The target is a T-box domain-containing protein from Rhabditida, and the binder is a nanobody, a single antibody domain that reaches its target mainly through three loops, CDR1, CDR2 and CDR3. Residues are numbered sequentially along each chain shown.

Target sequence: MFPTMKLSISGCEPDVFYYVFLDVVPVDNRRYRYIYNKSSWLTAGKAEPTPRNRLYMHPDSPFTGEQLSNQIISFEKAKLTNNEVDKTGHLILNSMHKYQPRIHIVRRSRERPIEQALTIDLHNEHYKTFQFKETQFMAVTAYQNQLITKLKIEKNPFAKVNTSSIIPPNSSVERVSKKDSTNMKLIN

Starting nanobody: QVQLQESGGGLVQPGGSLRLSCAASGSISNLYAMGWYRQTPGNQRELVATIYRAGTTRYADSLKGRFTISRENAENTVYLQMNSLKPEDTAIYYCKYVSRLGSLTFEDYWGQGTQVTVSS

Every structure here is a computed model, and every verdict on whether a replacement helps, hurts or leaves binding alone is a calculation too, not a laboratory measurement.

## Trial 1: Y32I and T57L

The first trial replaces Tyr32 in CDR1 with Ile and Thr57 in CDR2 with Leu. Predicted affinity decreases, so the baseline stays as it is. In the baseline, the binder's Tyr32 lies against the target's Met57 and Pro62, while the backbone at Thr57 hydrogen-bonds to the target's Arg110. Ile32 keeps only a faint contact with Met57, and Leu57 loses the hydrogen bond for a slight touch on Phe17. The binder's Phe106 gains contacts with Ile114 and Glu115, but not enough to compensate. A likely reason is that Ile lacks the broad aromatic ring that Tyr lays on this surface.

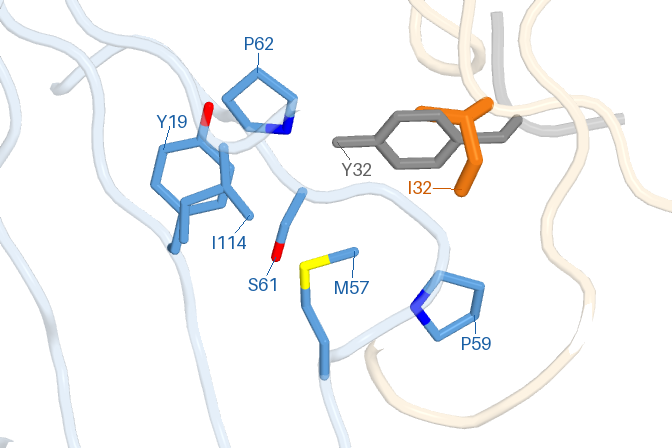
Y32I in close-up, with the old side chain in gray, the new one in orange and target residues including Met57, Ser61 and Pro62 in blue. The close-ups each come from a single predicted structure, whose polar contacts are dashed; the text counts only contacts that most of the models share.

## Trial 2: R53M and A54V

Two neighbors in CDR2 change here: Arg53 becomes Met and Ala54 becomes Val. The pair is computed to be strongly unfavorable, and the baseline is kept. Arg53 had formed a salt bridge with the target's Asp60 and rested on Pro59, despite having the like-charged Lys77 nearby. Met53 only grazes Pro59 and Asp60. Val54 brushes Asp60, Pro62, Phe63 and Gln67 without settling firmly on any of them. The lost charge pairing probably matters, since Met is uncharged and cannot replace it, but the trial does not separate the two replacements.

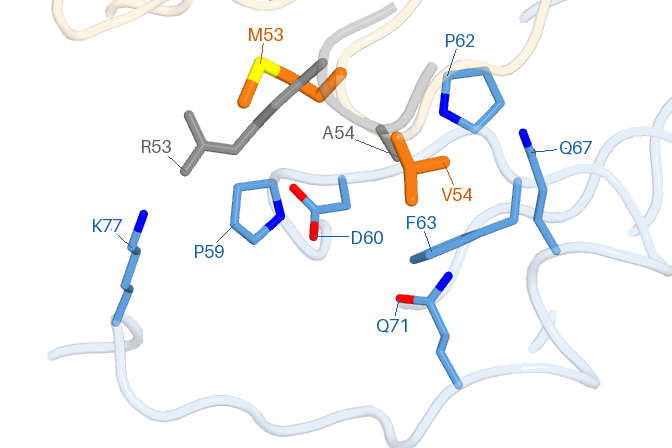
R53M and A54V beside the target's Pro59, Asp60, Pro62 and Phe63.

## Trial 3: T56Y and S103V

This trial puts Tyr in place of Thr56 in CDR2 and Val in place of Ser103 in CDR3. Predicted affinity decreases sharply, and neither replacement is carried forward. Thr56 had touched the target's Phe17 and hydrogen-bonded to Gln67 and the backbone of Pro62. Ser103 had hydrogen-bonded to the backbones of Leu55 and Met57 and rested on Tyr56. The variant's modelled placement is too uncertain to read new contacts from. One plausible factor is that Val has no hydroxyl, so it cannot make the hydrogen bonds of Ser103.

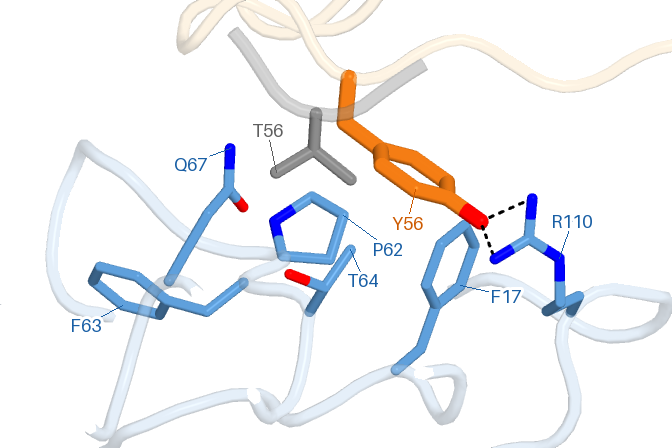
T56Y near the target's Phe17, Pro62, Gln67 and Arg110.

## Trial 4: Y52W, A54V, R100Q and L104Y

Four replacements arrive together: Tyr52 to Trp and Ala54 to Val in CDR2, and Arg100 to Gln and Leu104 to Tyr in CDR3. The set is computed to be highly unfavorable, so the baseline is unchanged. Tyr52 had sat on the target's Phe17 and Pro62, Ala54 on Asp60, and Leu104 on Met57 and Ile120. Arg100 had touched Pro59 and hydrogen-bonded to the backbone of Met57. Again the model gives no reliable placement for the variant. Added bulk at positions 52, 54 and 104 may be hard to fit, but nothing here shows which replacement does the damage.

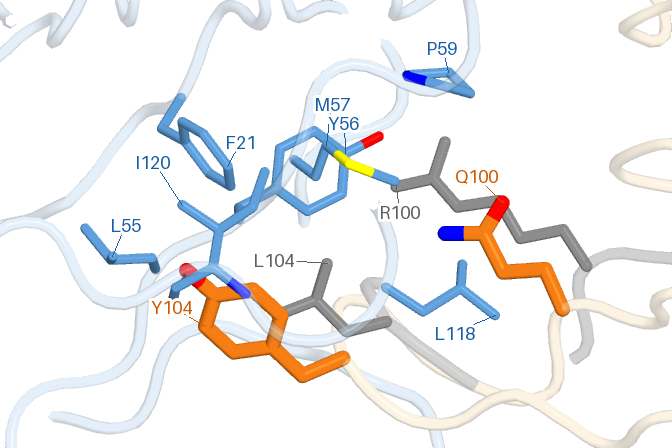
R100Q and L104Y near the target's Leu55, Met57, Pro59 and Ile120.

## Trial 5: R58N and L104G

Here Arg58 in CDR2 becomes Asn, and Leu104 in CDR3 becomes Gly. Predicted affinity increases, and both replacements enter the baseline. Arg58 had formed a salt bridge with the target's Glu115, touched Pro113 and hydrogen-bonded to the backbone of Arg110. Asn58 gives up the salt bridge but hydrogen-bonds to both the backbone and the side chain of Arg110, and also rests on Phe17. A neutral, polar side chain may simply suit the positively charged Arg110 better than another Arg. Gly104 loses the contacts of Leu104, and the binder shifts, bringing Ser103 to the target's Gly89. Which replacement deserves the credit remains open.

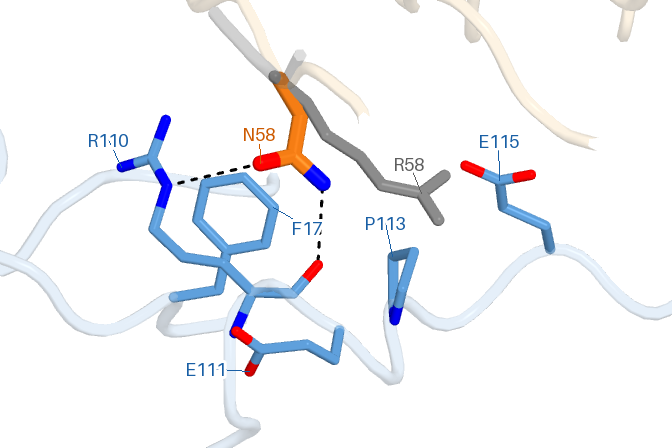
R58N beside the target's Phe17, Arg110, Pro113 and Glu115.

## Trial 6: Y52R, L101R, S103A and F106V

With Asn58 and Gly104 in the baseline, this trial changes Tyr52 in CDR2 to Arg and three CDR3 residues: Leu101 to Arg, Ser103 to Ala and Phe106 to Val. The combination is computed to be strongly unfavorable and is dropped. Tyr52 had hydrogen-bonded to the target's Glu115, Leu101 had touched Thr88, and Ser103 had hydrogen-bonded around Gly89 and His90. Phe106 had covered Met57, Ile114, Glu115 and Gln116. The variant's placement is not dependable, so its own contacts are unknown. Val is much smaller than Phe, which probably leaves part of that last surface uncovered.

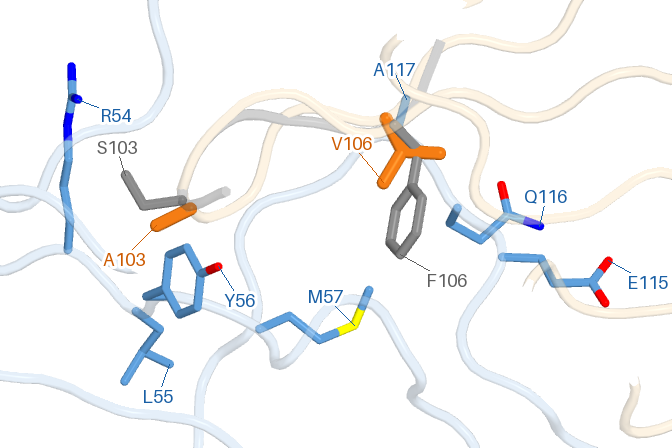
S103A and F106V, with the variant laid onto the earlier design's pose, near the target's Leu55, Met57, Glu115 and Gln116.

## Trial 7: I28T, A54G, L101I and G102S

The replacements are Ile28 to Thr in CDR1, Ala54 to Gly in CDR2, and Leu101 to Ile and Gly102 to Ser in CDR3. Predicted affinity holds about level, and the baseline is retained. Position 28 has no steady contact with the target before or after. Gly54 touches Asp60 more lightly than Ala54 did, Ile101 loses Thr88, and position 102 gives up a backbone hydrogen bond with Met57. Ser103 also loses its contacts with Arg54 and Gly89, while Thr56 regains its hydrogen bond to the backbone of Pro62. The contacts alone do not explain why these changes balance.

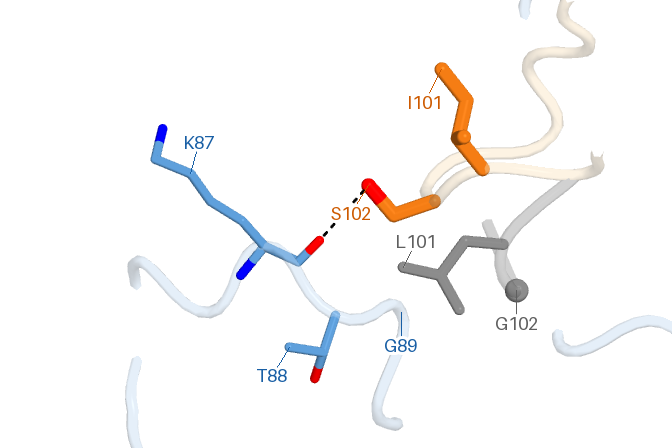
L101I and G102S near the target's Lys87, Thr88 and Gly89, with the old binder laid onto the new pose.

## Trial 8: T57I, R100Q, G104L and D108T

This trial turns Thr57 in CDR2 into Ile and changes three CDR3 residues: Arg100 to Gln, Gly104 back to Leu, and Asp108 to Thr. Predicted affinity increases, and all four replacements join the baseline. Gly104 had hardly met the target. Leu104 now lies against Phe21, Leu55, Met57, Ile114 and Ile120, a nonpolar patch where a nonpolar side chain is a natural match. Tyr32 gains a hydrogen bond to the backbone of Ser61. There are losses too: the backbone hydrogen bond from position 57 to Arg110, the Arg100 hydrogen bond to the backbone of Leu55, and the salt bridge between Arg53 and Asp60. Thr108 makes no steady contact. The gain belongs to the set, not to any one member.

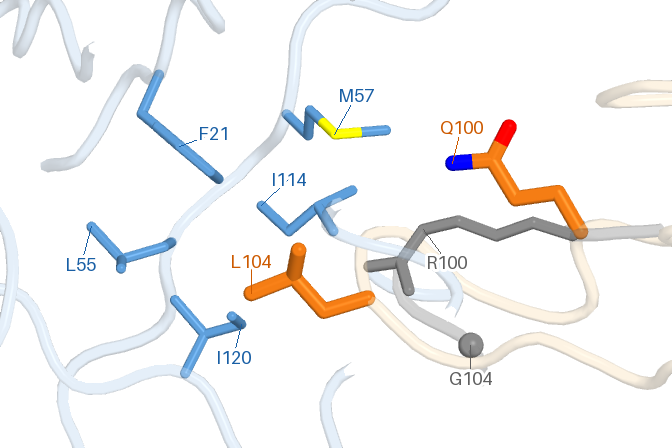
R100Q and G104L near the target's Phe21, Leu55, Met57, Ile114 and Ile120, with the old binder laid onto the new pose.

## Trial 9: A33G, G55N, I57T and N58R

The baseline now carries Ile57, Asn58, Gln100, Leu104 and Thr108. Ala33 in CDR1 becomes Gly, and in CDR2 Gly55 becomes Asn, Ile57 becomes Thr and Asn58 returns to Arg. The set is computed to be very unfavorable and is not kept. Positions 33 and 55 lack steady contacts before and after. Asn58 had held Arg110 through two hydrogen bonds, whereas Arg58 ends up close to the target's Arg112. Repulsion between like charges may contribute, although the whole binder adopts a different pose, which blurs any single explanation.

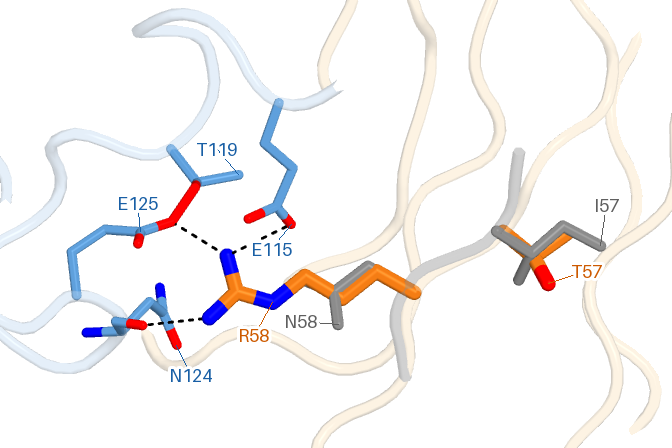
I57T and N58R near the target's Glu115, Thr119, Asn124 and Glu125, with the old binder laid onto the new pose.

## Trial 10: Y32P and F106L

Tyr32 in CDR1 is replaced by Pro, and Phe106 in CDR3 by Leu. Predicted affinity decreases sharply, leaving the baseline in place. Tyr32 had touched the target's Met57, Ser61 and Glu115 and hydrogen-bonded to the backbone of Ser61; Pro32 has no steady contact at all. Leu106 keeps Glu115 but loses Met57 and Ile114. New links appear, including a salt bridge between the binder's Asp61 and the target's Arg110, yet they do not rescue the design. Losing two aromatic side chains at once is a reasonable suspect.

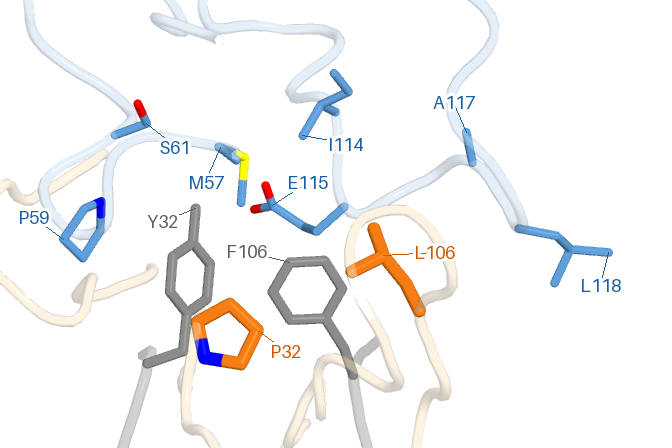
Y32P and F106L near the target's Met57, Ser61, Ile114 and Glu115.

## Trial 11: Y32F, Y52N, T56V and K96R

Tyr32 in CDR1 becomes Phe, Tyr52 and Thr56 in CDR2 become Asn and Val, and Lys96 at the start of CDR3 becomes Arg. The combination is computed to be unfavorable, and the baseline stands. Phe32 keeps every packing contact of Tyr32 but loses the hydrogen bond to Ser61's backbone. Val56 still meets Phe17 but drops its hydrogen bonds to Gln67 and Pro62's backbone. Asn52 trades Glu115 for the backbones of Asp60 and Pro62, and Arg53 regains its salt bridge with Asp60. The missing hydroxyls at 32 and 56 probably cost something, as Phe and Val cannot form those hydrogen bonds.

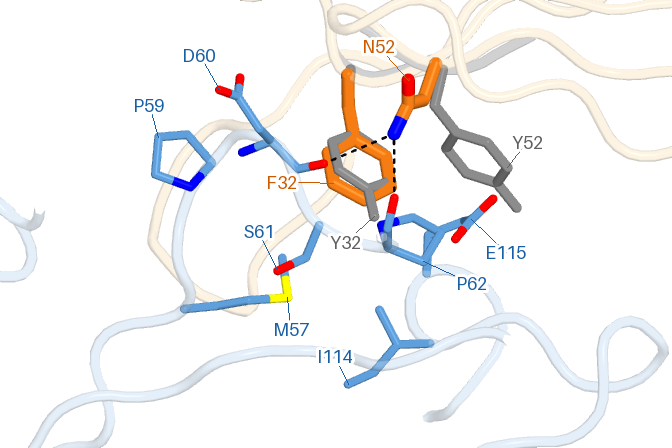
Y32F and Y52N near the target's Met57, Asp60, Ser61, Pro62 and Glu115.

## Trial 12: T56R, N58A, S103T and F106I

In CDR2, Thr56 becomes Arg and Asn58 becomes Ala; in CDR3, Ser103 becomes Thr and Phe106 becomes Ile. Predicted affinity decreases sharply, and the set is discarded. Arg56 and Thr103 are both well connected: Arg56 hydrogen-bonds to Gln67, and Thr103 reaches Gly89 and His90. Ala58, however, keeps only Phe17 and loses both hydrogen bonds to Arg110, while Ile106 retains Glu115 but not Met57 or Ile114. Ala's side chain cannot hydrogen-bond, which may be part of the cost.

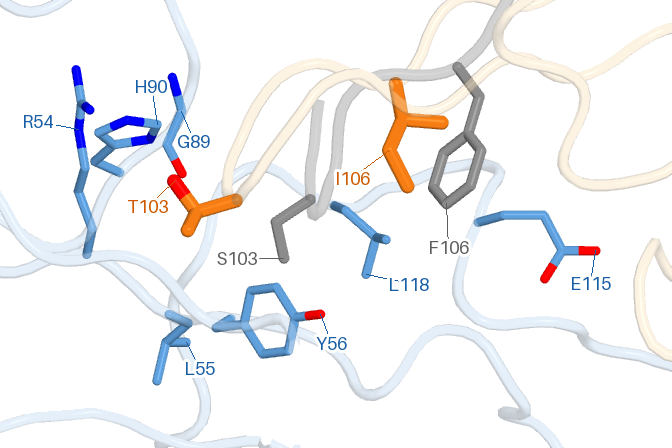
S103T and F106I near the target's Leu55, Tyr56, Gly89, His90 and Glu115.

## Trial 13: I57T, N58R, Q100R and T108E

Ile57 and Asn58 in CDR2 become Thr and Arg, and Gln100 and Thr108 in CDR3 become Arg and Glu. Predicted affinity decreases, so the baseline does not move. Three of these replacements restore starting residues, and old contacts return with them: Arg58's salt bridge with Glu115, the backbone hydrogen bond from position 57 to Arg110, and Arg100's hydrogen bond to Met57's backbone. Tyr32 loses its bond to Ser61, and Tyr37 in the framework loses one to Gln116. As in trial 5, Arg58 may be less at ease than Asn beside the positively charged Arg110.

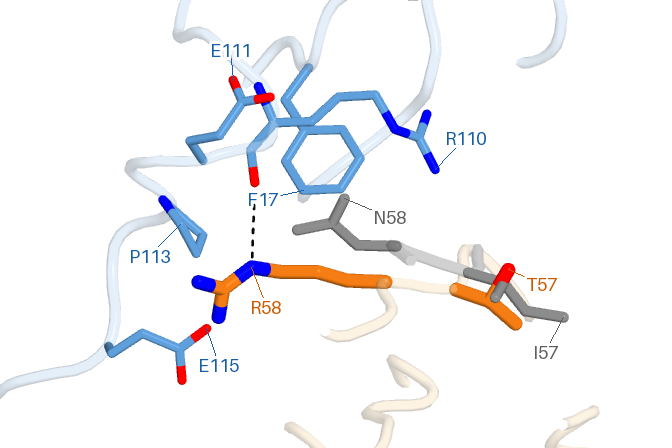
I57T and N58R near the target's Phe17, Arg110, Pro113 and Glu115.

## Trial 14: I57L and L104K

Ile57 in CDR2 becomes Leu, and Leu104 in CDR3 becomes Lys. Predicted affinity is essentially unchanged, and the baseline is kept. Lys104 still rests on the target's Leu55 and Ile120 but no longer on Phe21, Met57 or Ile114. Tyr32 and Tyr37 lose their hydrogen bonds, while the binder's Asp61 gains a salt bridge with Arg110. The long hydrocarbon part of Lys may preserve enough nonpolar contact to soften the exchange.

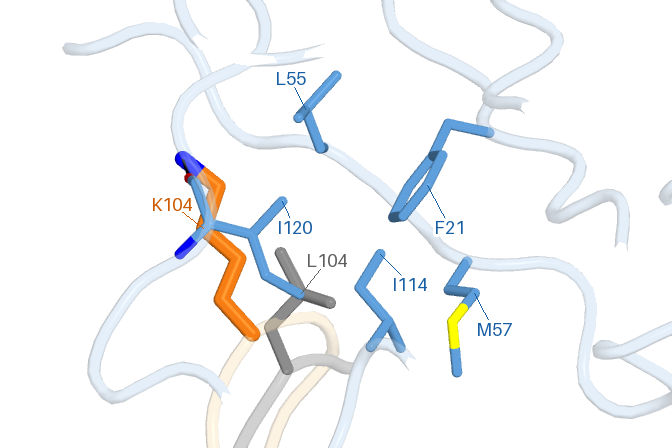
L104K near the target's Phe21, Leu55, Met57, Ile114 and Ile120.

## Trial 15: I57T and S103T

Thr replaces both Ile57 in CDR2 and Ser103 in CDR3. The pair leaves predicted affinity roughly where it was, and the baseline remains. Thr103 keeps the hydrogen bond to Leu55's backbone and touches Phe21, Leu55 and Met57, though it loses the bond to Met57's backbone. Thr57 only skims Phe17, much as Ile57 did. Thr carries a hydroxyl, as Ser does, which may be why position 103 accepts it here.

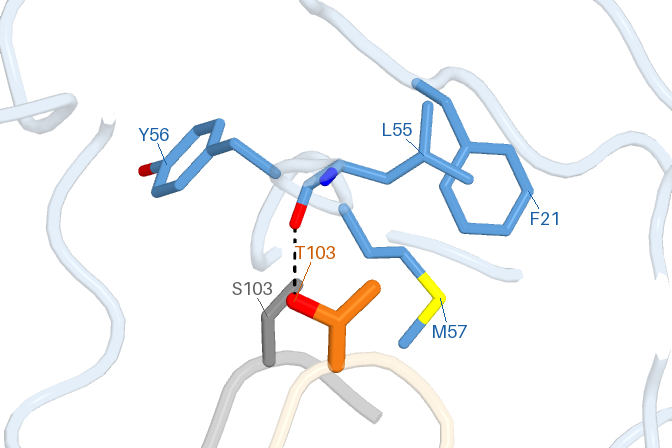
S103T near the target's Phe21, Leu55, Tyr56 and Met57.

## Trial 16: Y32W, N58T, S103V and F106Y

Tyr32 in CDR1 becomes Trp, Asn58 in CDR2 becomes Thr, and Ser103 and Phe106 in CDR3 become Val and Tyr. The set is computed to be strongly unfavorable and goes no further. Trp32 keeps Met57 and the bond to Ser61's backbone but leaves Glu115. Thr58 retains one hydrogen bond to Arg110, through its backbone, and loses the one to its side chain. Val103 moves toward Gly89, and Tyr106 holds only Met57. With a shifted pose and four replacements, the cause cannot be isolated, though Tyr's added polar hydroxyl may sit poorly where Phe106 met Met57 and Ile114.

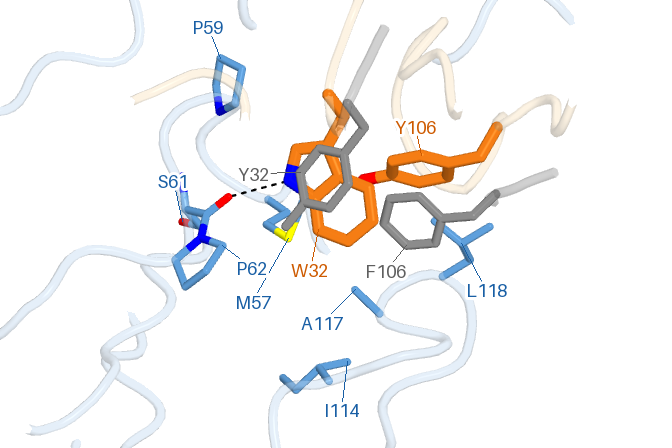
Y32W and F106Y near the target's Met57, Ser61, Pro62 and Ile114.

## Trial 17: Y32K, Y52R, S103D and L104F

Lys replaces Tyr32 in CDR1, Arg replaces Tyr52 in CDR2, and Asp and Phe replace Ser103 and Leu104 in CDR3. Predicted affinity decreases, and the baseline holds. Arg52 forms a salt bridge with the target's Glu115, and Lys32 also lies against that residue. But Lys32 loses Met57 and Ser61, Asp103 scarcely meets Met57, and Phe104 exchanges much of the nonpolar patch for Tyr56, Met57 and Pro59 in a different pose. The new charge pairing evidently does not offset the other changes in the model.

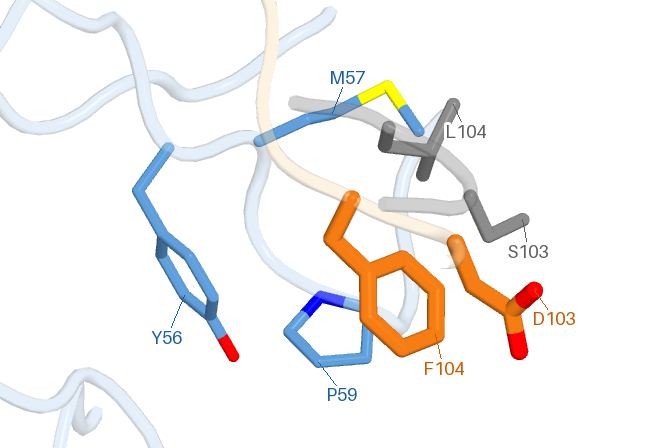
S103D and L104F near the target's Tyr56, Met57 and Pro59, with the old binder laid onto the new pose.

## Trial 18: Y32L, A54Y, N58F and L104I

Tyr32 in CDR1 becomes Leu, Ala54 and Asn58 in CDR2 become Tyr and Phe, and Leu104 in CDR3 becomes Ile. The combination is computed to be highly unfavorable, so none of it is adopted. Leu32 keeps only Glu115. Tyr54 adds Pro59 to its contact with Asp60, and Phe58 touches Phe17, Arg110 and Glu111 but loses both hydrogen bonds to Arg110. Ile104 lets go of Met57 and Ile114. Phe's nonpolar side chain cannot replace the hydrogen bonding of Asn58, a probable part of the loss.

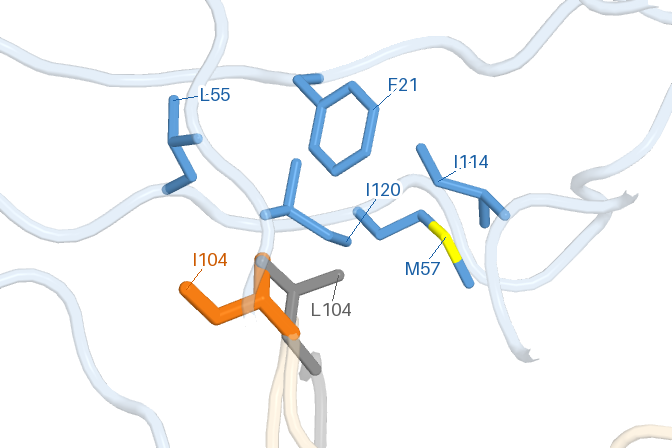
L104I near the target's Phe21, Leu55, Met57, Ile114 and Ile120.

## The final design

The best design is the one from trial 8. It differs from the start by T57I, R58N, R100Q and D108T, with Leu104 back in its original place, and its predicted affinity is far higher than the starting design's.

Final nanobody: QVQLQESGGGLVQPGGSLRLSCAASGSISNLYAMGWYRQTPGNQRELVATIYRAGTINYADSLKGRFTISRENAENTVYLQMNSLKPEDTAIYYCKYVSQLGSLTFETYWGQGTQVTVSS

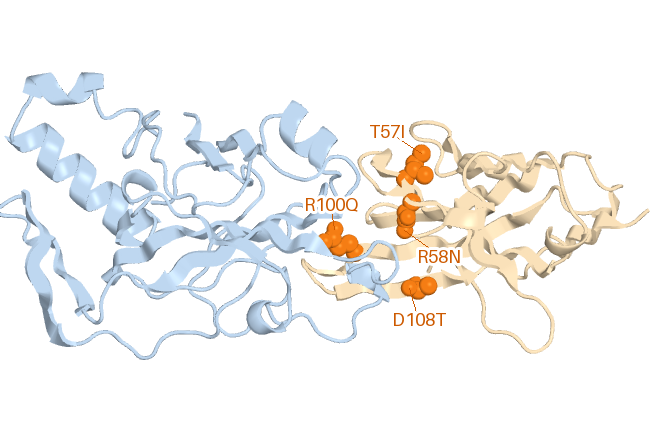
The whole final complex, with the target in pale blue, the binder in pale orange and the side chains that differ from the start as orange spheres.

## What this target wants from a binder

The predictions favor a polar, aromatic Tyr at position 32, close to the target's Met57, Ser61 and Glu115; all six substitutes tried there belong to sets that score worse. Tyr52, beside Pro62 and Glu115, shows the same pattern. Thr56 combines a small size with hydrogen bonds to Gln67 and Pro62's backbone, and Tyr, Val and Arg all appear in losing sets.

Next to Arg110, a neutral side chain able to hydrogen-bond looks best: Asn58 is favored over Arg, Ala, Thr and Phe, though always with other replacements present. Ser103 seems to need its hydroxyl, since Thr is tolerated in one trial while Val, Ala and Asp appear only in poorer designs. Phe106 suits the surface around Met57, Ile114 and Glu115, and no substitute holds up.

Leu104 matches the nonpolar patch of Phe21, Leu55, Met57, Ile114 and Ile120, although Lys is tolerated once. Position 57 is more forgiving, and Ala54 is best kept small: Gly passes, while Val and Tyr accompany sharp losses. Arg53 is worth keeping near Asp60, on the evidence of a single paired trial.

The things to avoid are extra bulk at 54, positive charge at 58 and the loss of aromatic rings at 32 or 106. Because every trial combines replacements, these are leanings of the model, best tested one residue at a time.